A nanobody against bacterial ribosomal protein bL21

The target was bL21, a protein of the large subunit of the bacterial ribosome.

Target sequence: MFAIIRTGGKQYRVAQNDTLLVEKLDAKEGDTVKFDDVLFAEGGKKASVIGKVVSQLRADKILIMKKKRRKHYKRTIGHRQHLTKVEITEVKSA

Starting nanobody, 114 residues: QVQLVESGGGLVQVGGSLRLSCVVSGSIGHILMMGWYRQAPGKRREMVADIDDNDITFYAGSVKGRFTISRDNAKKTSYLQMNNVKPEDTGVYYCRLISKRYYWGQGTQVTVSS

Co-folded model of the target and the binder:
């Protein structure tokens, strides 16, 4: 069973055991998280999409390199990106 | 201003039963999930049970078949029924709630005596 979720302004097609990198979630490694914004679920019913936090990551090195190549983007992309690695543990219909 | 208040902890004999309650107070939005975590001294906090807003339940393997999570949405309360408790169930039990933010209670001690 798969679902399409939206988190951090991006959409993901997810199924059990998938691993995602999403915008930072306020949770610790090992915590269960739930994705609220489920856009589509196979079977057409409400679905619960549950994950487990694998790690909290930073992407500031990549952002710094890109900013040197585009001066106008320094003003727009002047912050660190924090990402959360999540394993999808359950996609269940209600 | 949101508070989670656990109750029902205490001393219980091996094989006995205990019921934990968690009441949410304050102004909170839609509750996506309520659950229970536990921490024994010197160990990491671990998930015990969760129930979401569709009444779908999730359990740690070590408690499956012995513990039951339930909720009363009108009272904004979750319950953990602990049956056939074992010494390894000893620890501090924390209520956890997911809404727009993640919220944690202060914890309630459960001690299983042999």
């Amino acid at each position: 069973m798969f679902a399409i979720i939206r988190t951090g302004g991006k959409q993901y097609r997810v199924a059990q055991n998938d691993t995602l990198l999403v915008e930072k979630l306020d949770a610790k490694e090992g915590d269960t998280v739930k994705f609220d914004d489920v856009l589509f679920a196979e079977g057409g019913k409400k679905a619960s999409v549950i994950g487990k936090v694998v790690s909290q990551l930073r992407a500031d090195k990549i952002l710094i390199m890109k900013k040197k190549r585009r001066k106008h983007y320094k003003r727009t992309i002047g912050h660190r990106q924090h990402l959360t690695k999540v394993e999808i543990t359950e996609v269940k219909s209600a | 201003q949101v508070q989670l208040v656990e109750s029902g902890g205490g001393l219980v004999q091996v094989g006995g039963s205990l019921r934990l309650s968690c009441v949410v107070s304050g102004s909170i939005g839609h509750i996506l999930m309520m659950g229970w975590y536990r921490q024994a001294p010197g160990k990491r906090r671990e998930m015990v049970a969760d129930i979401d807003d569709n009444d779908i339940t999730f359990y740690a393997g070590s408690v499956k078949g012995r513990f039951t999570i339930s909720r009363d949405n009108a009272k904004k309360t979750s319950y953990l029924q602990m049956n056939n408790v074992k010494p390894e169930d000893t620890g501090v039990y924390y209520c956890r709630l997911i809404s727009k933010r993640y919220y944690w209670g202060q914890g309630t001690q459960v001690t299983v005596s042999s």

Residues are numbered sequentially along each chain, not by an antibody scheme. The site on the target covered the strand residues Gly30 to Lys34, Ala47, Ser48, Ile50, Glu90 and Lys92, together with Asp26, Ala27, Glu29, Asp36, Lys46 and Ala94 in loops. All structures and effects on binding described here were predicted by a model, and none was measured in a laboratory.

Each round mutated the best design so far, the incumbent, and was compared with it. At the outset, the nanobody's CDR1 lay against the target's Lys34, Asp36 and Ile50, and its CDR2 reached from Lys34 across to Glu90, Lys92 and Ala94. The binder's framework Tyr37 and CDR3 Arg96 both hydrogen-bonded to the backbone of the target's Thr32.

Round 1 changed the binder's aspartate 52 to serine. This CDR2 aspartate packed against the target's Lys34, formed a salt bridge with it and hydrogen-bonded to Ser48. The variant was far less likely to bind, by the model, which could not place it on the target with confidence. Serine is shorter and uncharged, so the lost salt bridge was a likely cause. The starting design remained the incumbent.

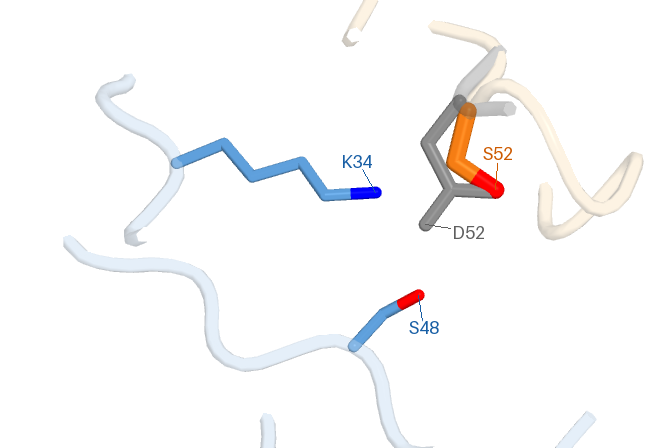
Aspartate 52 to serine, laid onto the earlier pose near Lys34 and Ser48, with the old side chain in gray, the new one in orange and target residues in blue. Dashes in these pictures mark polar contacts in a single prediction; some don't hold up in repeat predictions, and the text doesn't count them.

Round 2 combined leucine 32 to serine in CDR1 with asparagine 54 to leucine in CDR2. Leu32 had rested on the target's Asp36, while Asn54 had hydrogen-bonded to Ser48 and touched Ala94. The pair was expected to help and became the incumbent. Ser32 now hydrogen-bonded to Asp36 and, through a backbone bond, to Lys34. Leu54 packed against Lys46, and the binder's Met33 lost touch with Ile50. A hydroxyl is a more natural neighbor for a carboxylate than a leucine is, and leucine can lie along the hydrocarbon stem of a lysine, but this round could not divide the credit.

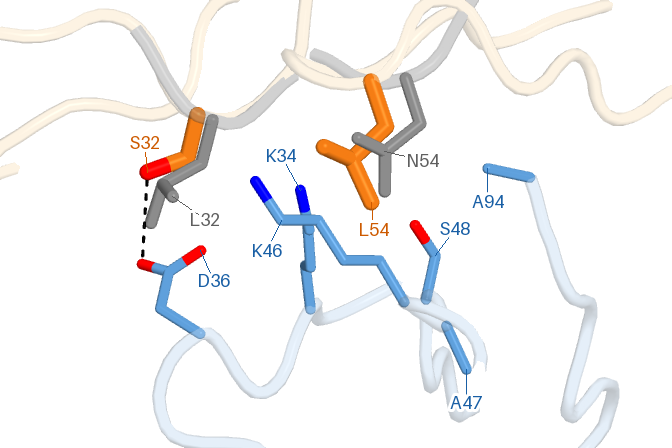
Leucine 32 to serine and asparagine 54 to leucine, with the target's Lys34, Asp36, Lys46, Ala47, Ser48 and Ala94.

In round 3, aspartate 52 to glutamine replaced the side chain that linked the target's Lys34 and Ser48. The variant scored far below the incumbent, with no reliable docked structure. Glutamine can form hydrogen bonds but is longer and neutral, which suggested that polarity alone was not enough here.

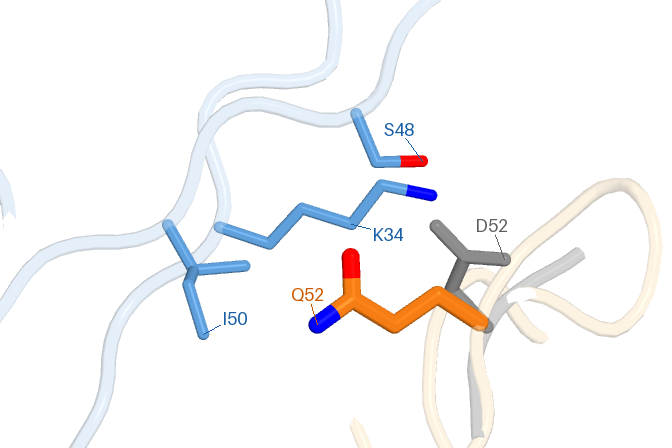
Aspartate 52 to glutamine, laid onto the earlier pose beside the target's Lys34, Ser48 and Ile50.

Round 4 paired aspartate 52 to serine with phenylalanine 58 to valine. Asp52 still held Lys34 and Ser48, and the CDR2 ring of Phe58 covered the target's Ile50, Glu90 and Lys92. This was expected to be a much weaker binder, and its position on the target was uncertain. Ser52 alone had done as much in round 1, so the valine could not be judged.

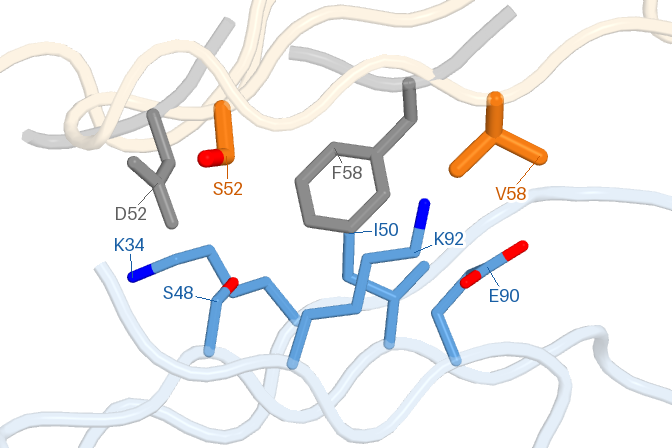
Aspartate 52 to serine and phenylalanine 58 to valine, with the target's Lys34, Ser48, Ile50, Glu90 and Lys92.

Round 5 made two mutations, serine 32 to threonine and tyrosine 102 to arginine. Ser32 had its hydrogen bonds to the target's Lys34 and Asp36, and Tyr102, in CDR3, lay on Ala27 and Val33. Together they were expected to hurt badly, and neither was kept. The binder's Thr32 only grazed Lys34 and Asp36. Arg102 kept Ala27 but left Val33, and it hydrogen-bonded to the backbone of the target's Thr32, while the binder's Arg96 lost its bond there. The missing CDR1 bonds, the uncovered valine or competition between the arginines could each have contributed.

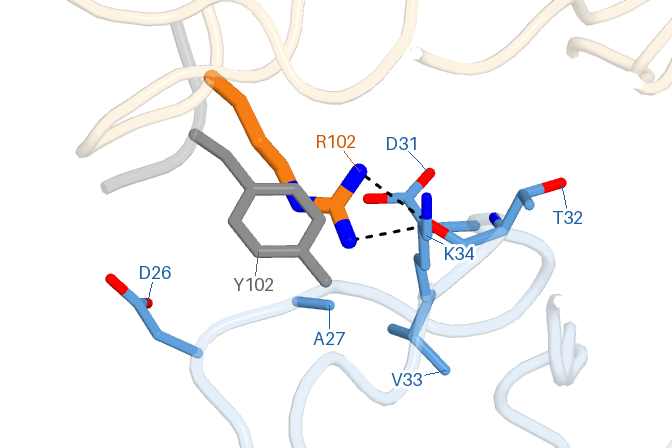
Tyrosine 102 to arginine, with the target's Asp26, Ala27 and Asp31 through Lys34.

Round 6 tested isoleucine 56 to leucine, at a CDR2 position that packed against the target's Lys92, Ser93 and Ala94. The variant scored above the incumbent and replaced it. Leucine touched the same three residues, and the binder's Met33 regained Ile50. These contacts did little to explain the gain, though branching farther from the backbone may have let the side chain settle more comfortably.

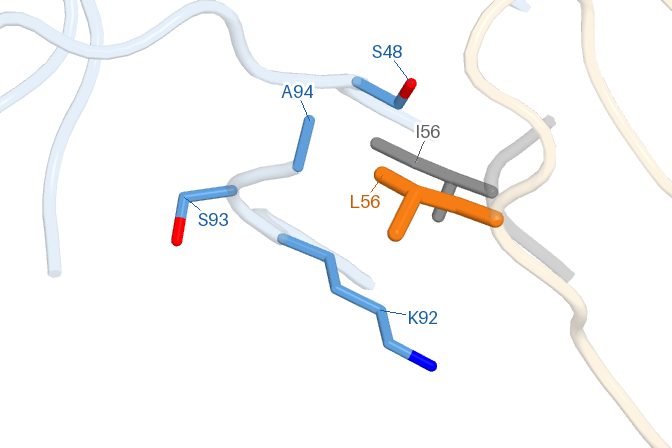
Isoleucine 56 to leucine, with the target's Ser48, Lys92, Ser93 and Ala94.

Round 7 took leucine 56 to aspartate, again at the contact with Lys92, Ser93 and Ala94. By the model, binding became much less likely, and no dependable complex emerged. Although a lysine was nearby, this patch appeared to favor nonpolar packing over a carboxylate, which is costly to strip of water. Leu56 stayed.

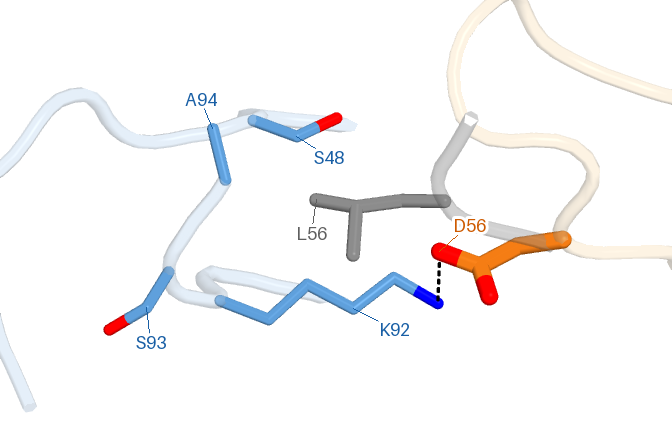
Leucine 56 to aspartate, with the target's Ser48, Lys92, Ser93 and Ala94.

The mutation in round 8 was aspartate 52 to threonine, at the salt bridge to Lys34 and the hydrogen bond to Ser48. It was expected to hurt severely, and the model could not settle on a binding arrangement. Like serine and glutamine, threonine offered hydrogen bonding without a negative charge, strengthening the inference that the charge mattered.

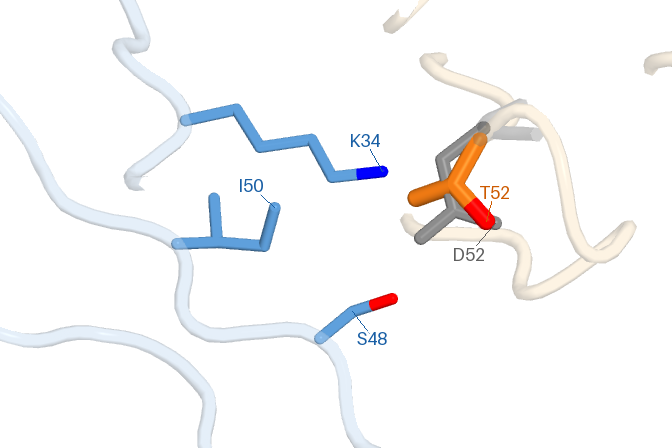
Aspartate 52 to threonine, laid onto the earlier pose beside the target's Lys34, Ser48 and Ile50.

Round 9 changed phenylalanine 58 to methionine, removing the ring that lay over the target's Ile50, Glu90 and Lys92. The result was expected to be a stronger binder and became the incumbent. Met58 kept Ile50 and Glu90 but not Lys92. The binder's Asp50 now touched and hydrogen-bonded to the target's Thr32, and Met33 traded Ile50 for that same threonine. Ser32 lost its backbone bond to Lys34, and Leu56 left Ser93. The slimmer, flexible methionine may have let the nanobody sit closer to the strand carrying the target's Thr32.

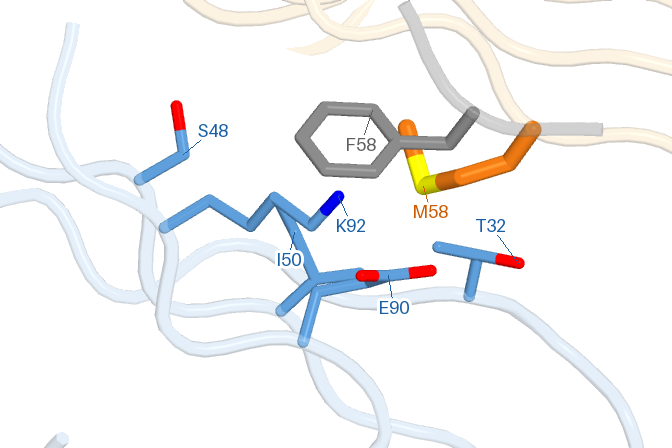
Phenylalanine 58 to methionine, with the target's Thr32, Ser48, Ile50, Glu90 and Lys92.

Round 10 tried leucine 56 to tryptophan. In the new incumbent, this leucine rested on the target's Ser48 and Glu90. The variant scored well below the incumbent and was dropped. Tryptophan touched Lys92 instead of those two residues, and Met33 returned to Ile50. The indole was probably too bulky for the space that leucine occupied.

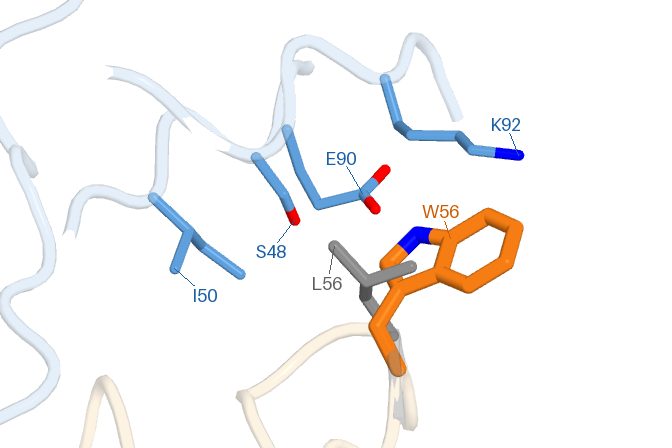
Leucine 56 to tryptophan, with the target's Ser48, Ile50, Glu90 and Lys92.

Round 11 reverted leucine 54 to asparagine. The leucine had been packing against the target's Lys46, Ala47 and Ala94. The model found the variant about as likely to bind, so the incumbent stood. Asn54 recovered its hydrogen bond to Ser48 and kept Ala94, while Leu56 lost Ser48 and Met33 touched Ile50. Polar and nonpolar contacts seemed interchangeable here. This hinted that Ser32 had supplied the gain in round 2, although the surrounding design had since changed.

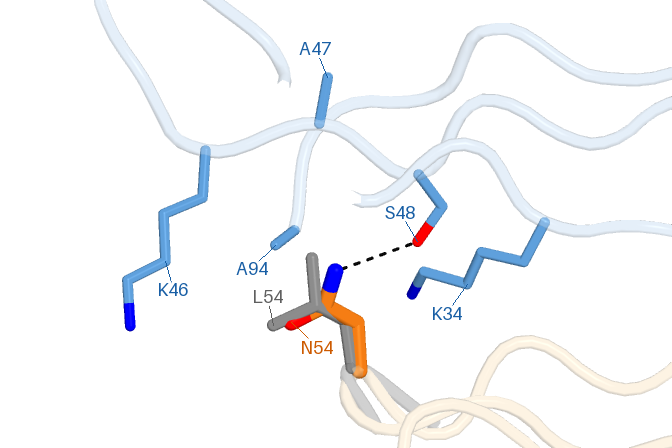
Leucine 54 to asparagine, with the target's Lys34, Lys46, Ala47, Ser48 and Ala94.

Round 12 changed threonine 57 to alanine, at a CDR2 position with no consistent contact with the target. It was expected to make little difference and was not adopted. Alanine made no steady contact either, and although the binder's Tyr102 picked up Ala27, position 57 appeared to lie outside the working interface.

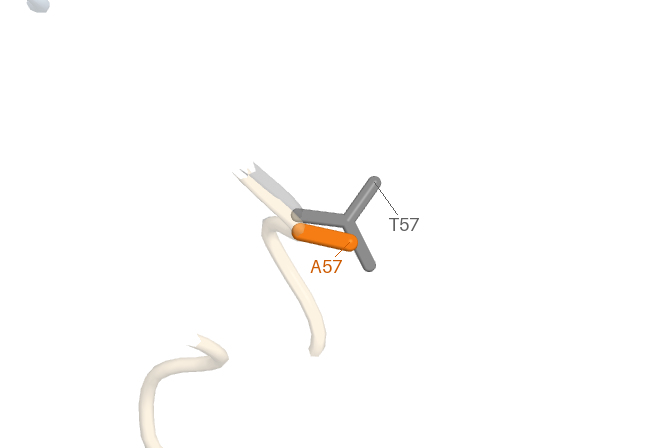
Threonine 57 to alanine, with no target residue close enough to be drawn.

Round 13 introduced aspartate 53 to isoleucine. This CDR2 aspartate formed a second salt bridge with the target's Lys34 but also sat near the like charge of Asp36. The variant was expected to be a far weaker binder and was set aside. Ile53 made no lasting contact, and the nanobody shifted, with Asp52 no longer packing on Lys34 and Leu54 coming off Lys46 and Ala47. The salt bridge apparently helped hold the loop in place and was worth more than relief from the nearby repulsion.

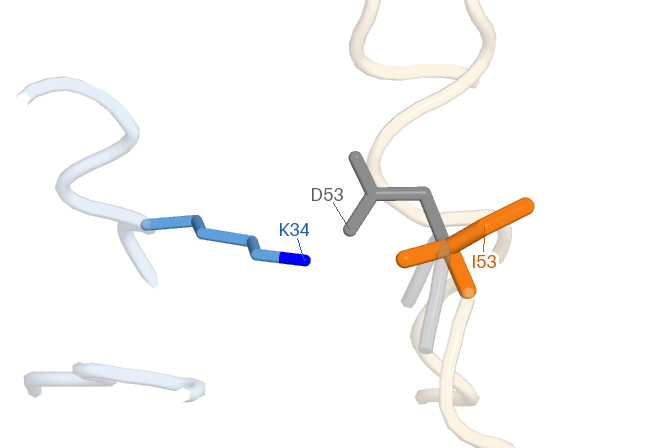
Aspartate 53 to isoleucine, with the target's Lys34.

In round 14, leucine 54 to phenylalanine altered the side chain lying on the target's Lys46, Ala47 and Ala94. The variant scored about level with the incumbent, which was retained. The ring kept all three contacts and added Ser48, while Leu56 lost its own contact with that serine. With asparagine, leucine and phenylalanine all comparable, position 54 seemed to be a roomy, undemanding spot.

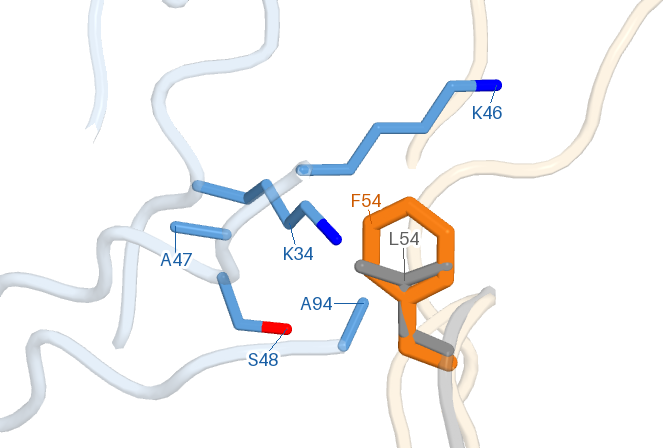
Leucine 54 to phenylalanine, with the target's Lys34, Lys46, Ala47, Ser48 and Ala94.

Round 15 changed isoleucine 98 to arginine in CDR3, where the isoleucine only brushed the target's Thr32 and Lys34. The model rated binding far less likely and gave no trustworthy placement, so Ile98 stayed. Losing such light contacts seemed too small a cause. More plausibly, a long, positive side chain crowded or repelled Lys34.

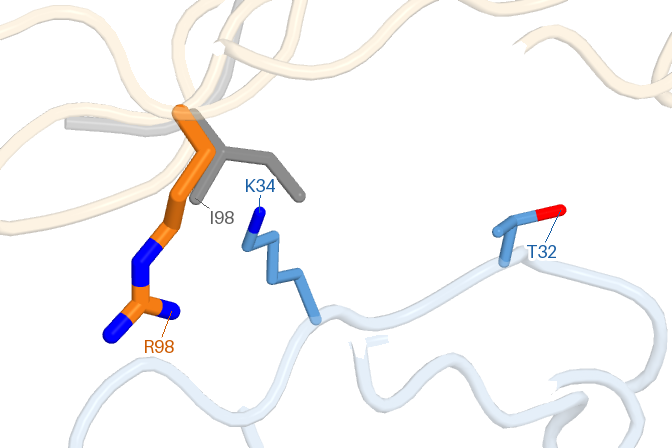
Isoleucine 98 to arginine, laid onto the earlier pose beside the target's Thr32 and Lys34.

Round 16 joined aspartate 50 to histidine with aspartate 52 to serine. The binder's Asp50 touched and hydrogen-bonded to the target's Thr32, and Asp52 engaged Lys34 and Ser48. The double mutant scored far below the incumbent and could not be docked with confidence. Every earlier replacement of Asp52 had ended the same way, so the effect of the histidine remained unknown.

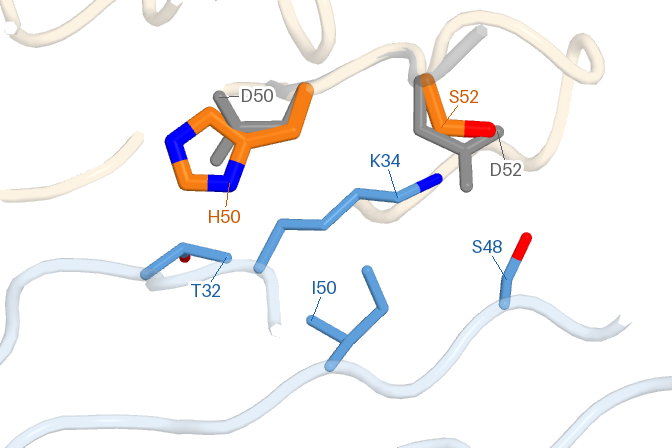
Aspartate 50 to histidine and aspartate 52 to serine, laid onto the earlier pose beside the target's Thr32, Lys34, Ser48 and Ile50.

Round 17 repeated leucine 56 to aspartate, now with the leucine resting on the target's Ser48 and Glu90. The mutation was expected to hurt greatly, and again the model found no convincing complex. Repulsion from Glu90 may have added to the cost, but the similar result in round 7 pointed to the loss of nonpolar packing as the shared cause.

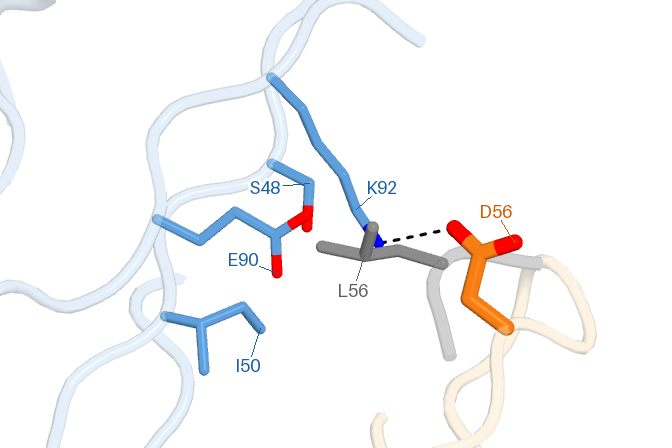
Leucine 56 to aspartate, with the target's Ser48, Ile50, Glu90 and Lys92.

The best design overall came from round 9. It carried leucine 32 to serine, asparagine 54 to leucine, isoleucine 56 to leucine and phenylalanine 58 to methionine. It was expected to be a much stronger binder than the starting nanobody, and its interface was predicted with confidence.

Final sequence: QVQLVESGGGLVQVGGSLRLSCVVSGSIGHISMMGWYRQAPGKRREMVADIDDLDLTMYAGSVKGRFTISRDNAKKTSYLQMNNVKPEDTGVYYCRLISKRYYWGQGTQVTVSS

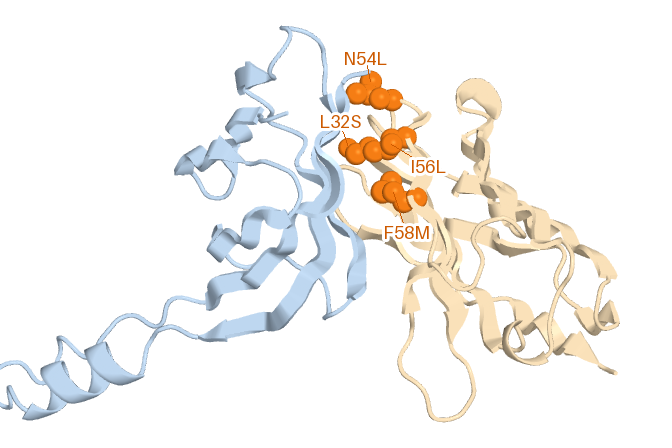
The final complex, with the target in pale blue, the binder in pale orange and the side chains that differ from the start as orange spheres.

Above all, the predictions favored negative charge around the target's Lys34, supplied by the binder's Asp52 and Asp53. Next to that they favored medium-sized nonpolar side chains, with leucine at 56 over Ser48 and Glu90 and a flexible methionine at 58 over Ile50 and Glu90. A small hydrogen-bonding serine at 32 appeared to suit the target's Asp36, though it was never tested alone.

The favored design also held the target's Thr32 through hydrogen bonds from the binder's Tyr37, Asp50 and Arg96. Its Met33 packed on Thr32 and Lys34, its Tyr102 covered Val33, and its framework Arg44 formed a salt bridge with Glu29, although none of these contacts was probed by a single mutation. Positions 54 and 57 tolerated the replacements tried. The predictions argued against neutral residues at 52, a nonpolar one at 53, an acidic or very bulky one at 56, arginine at 98 beside Lys34, and the combination of threonine at 32 with arginine at 102.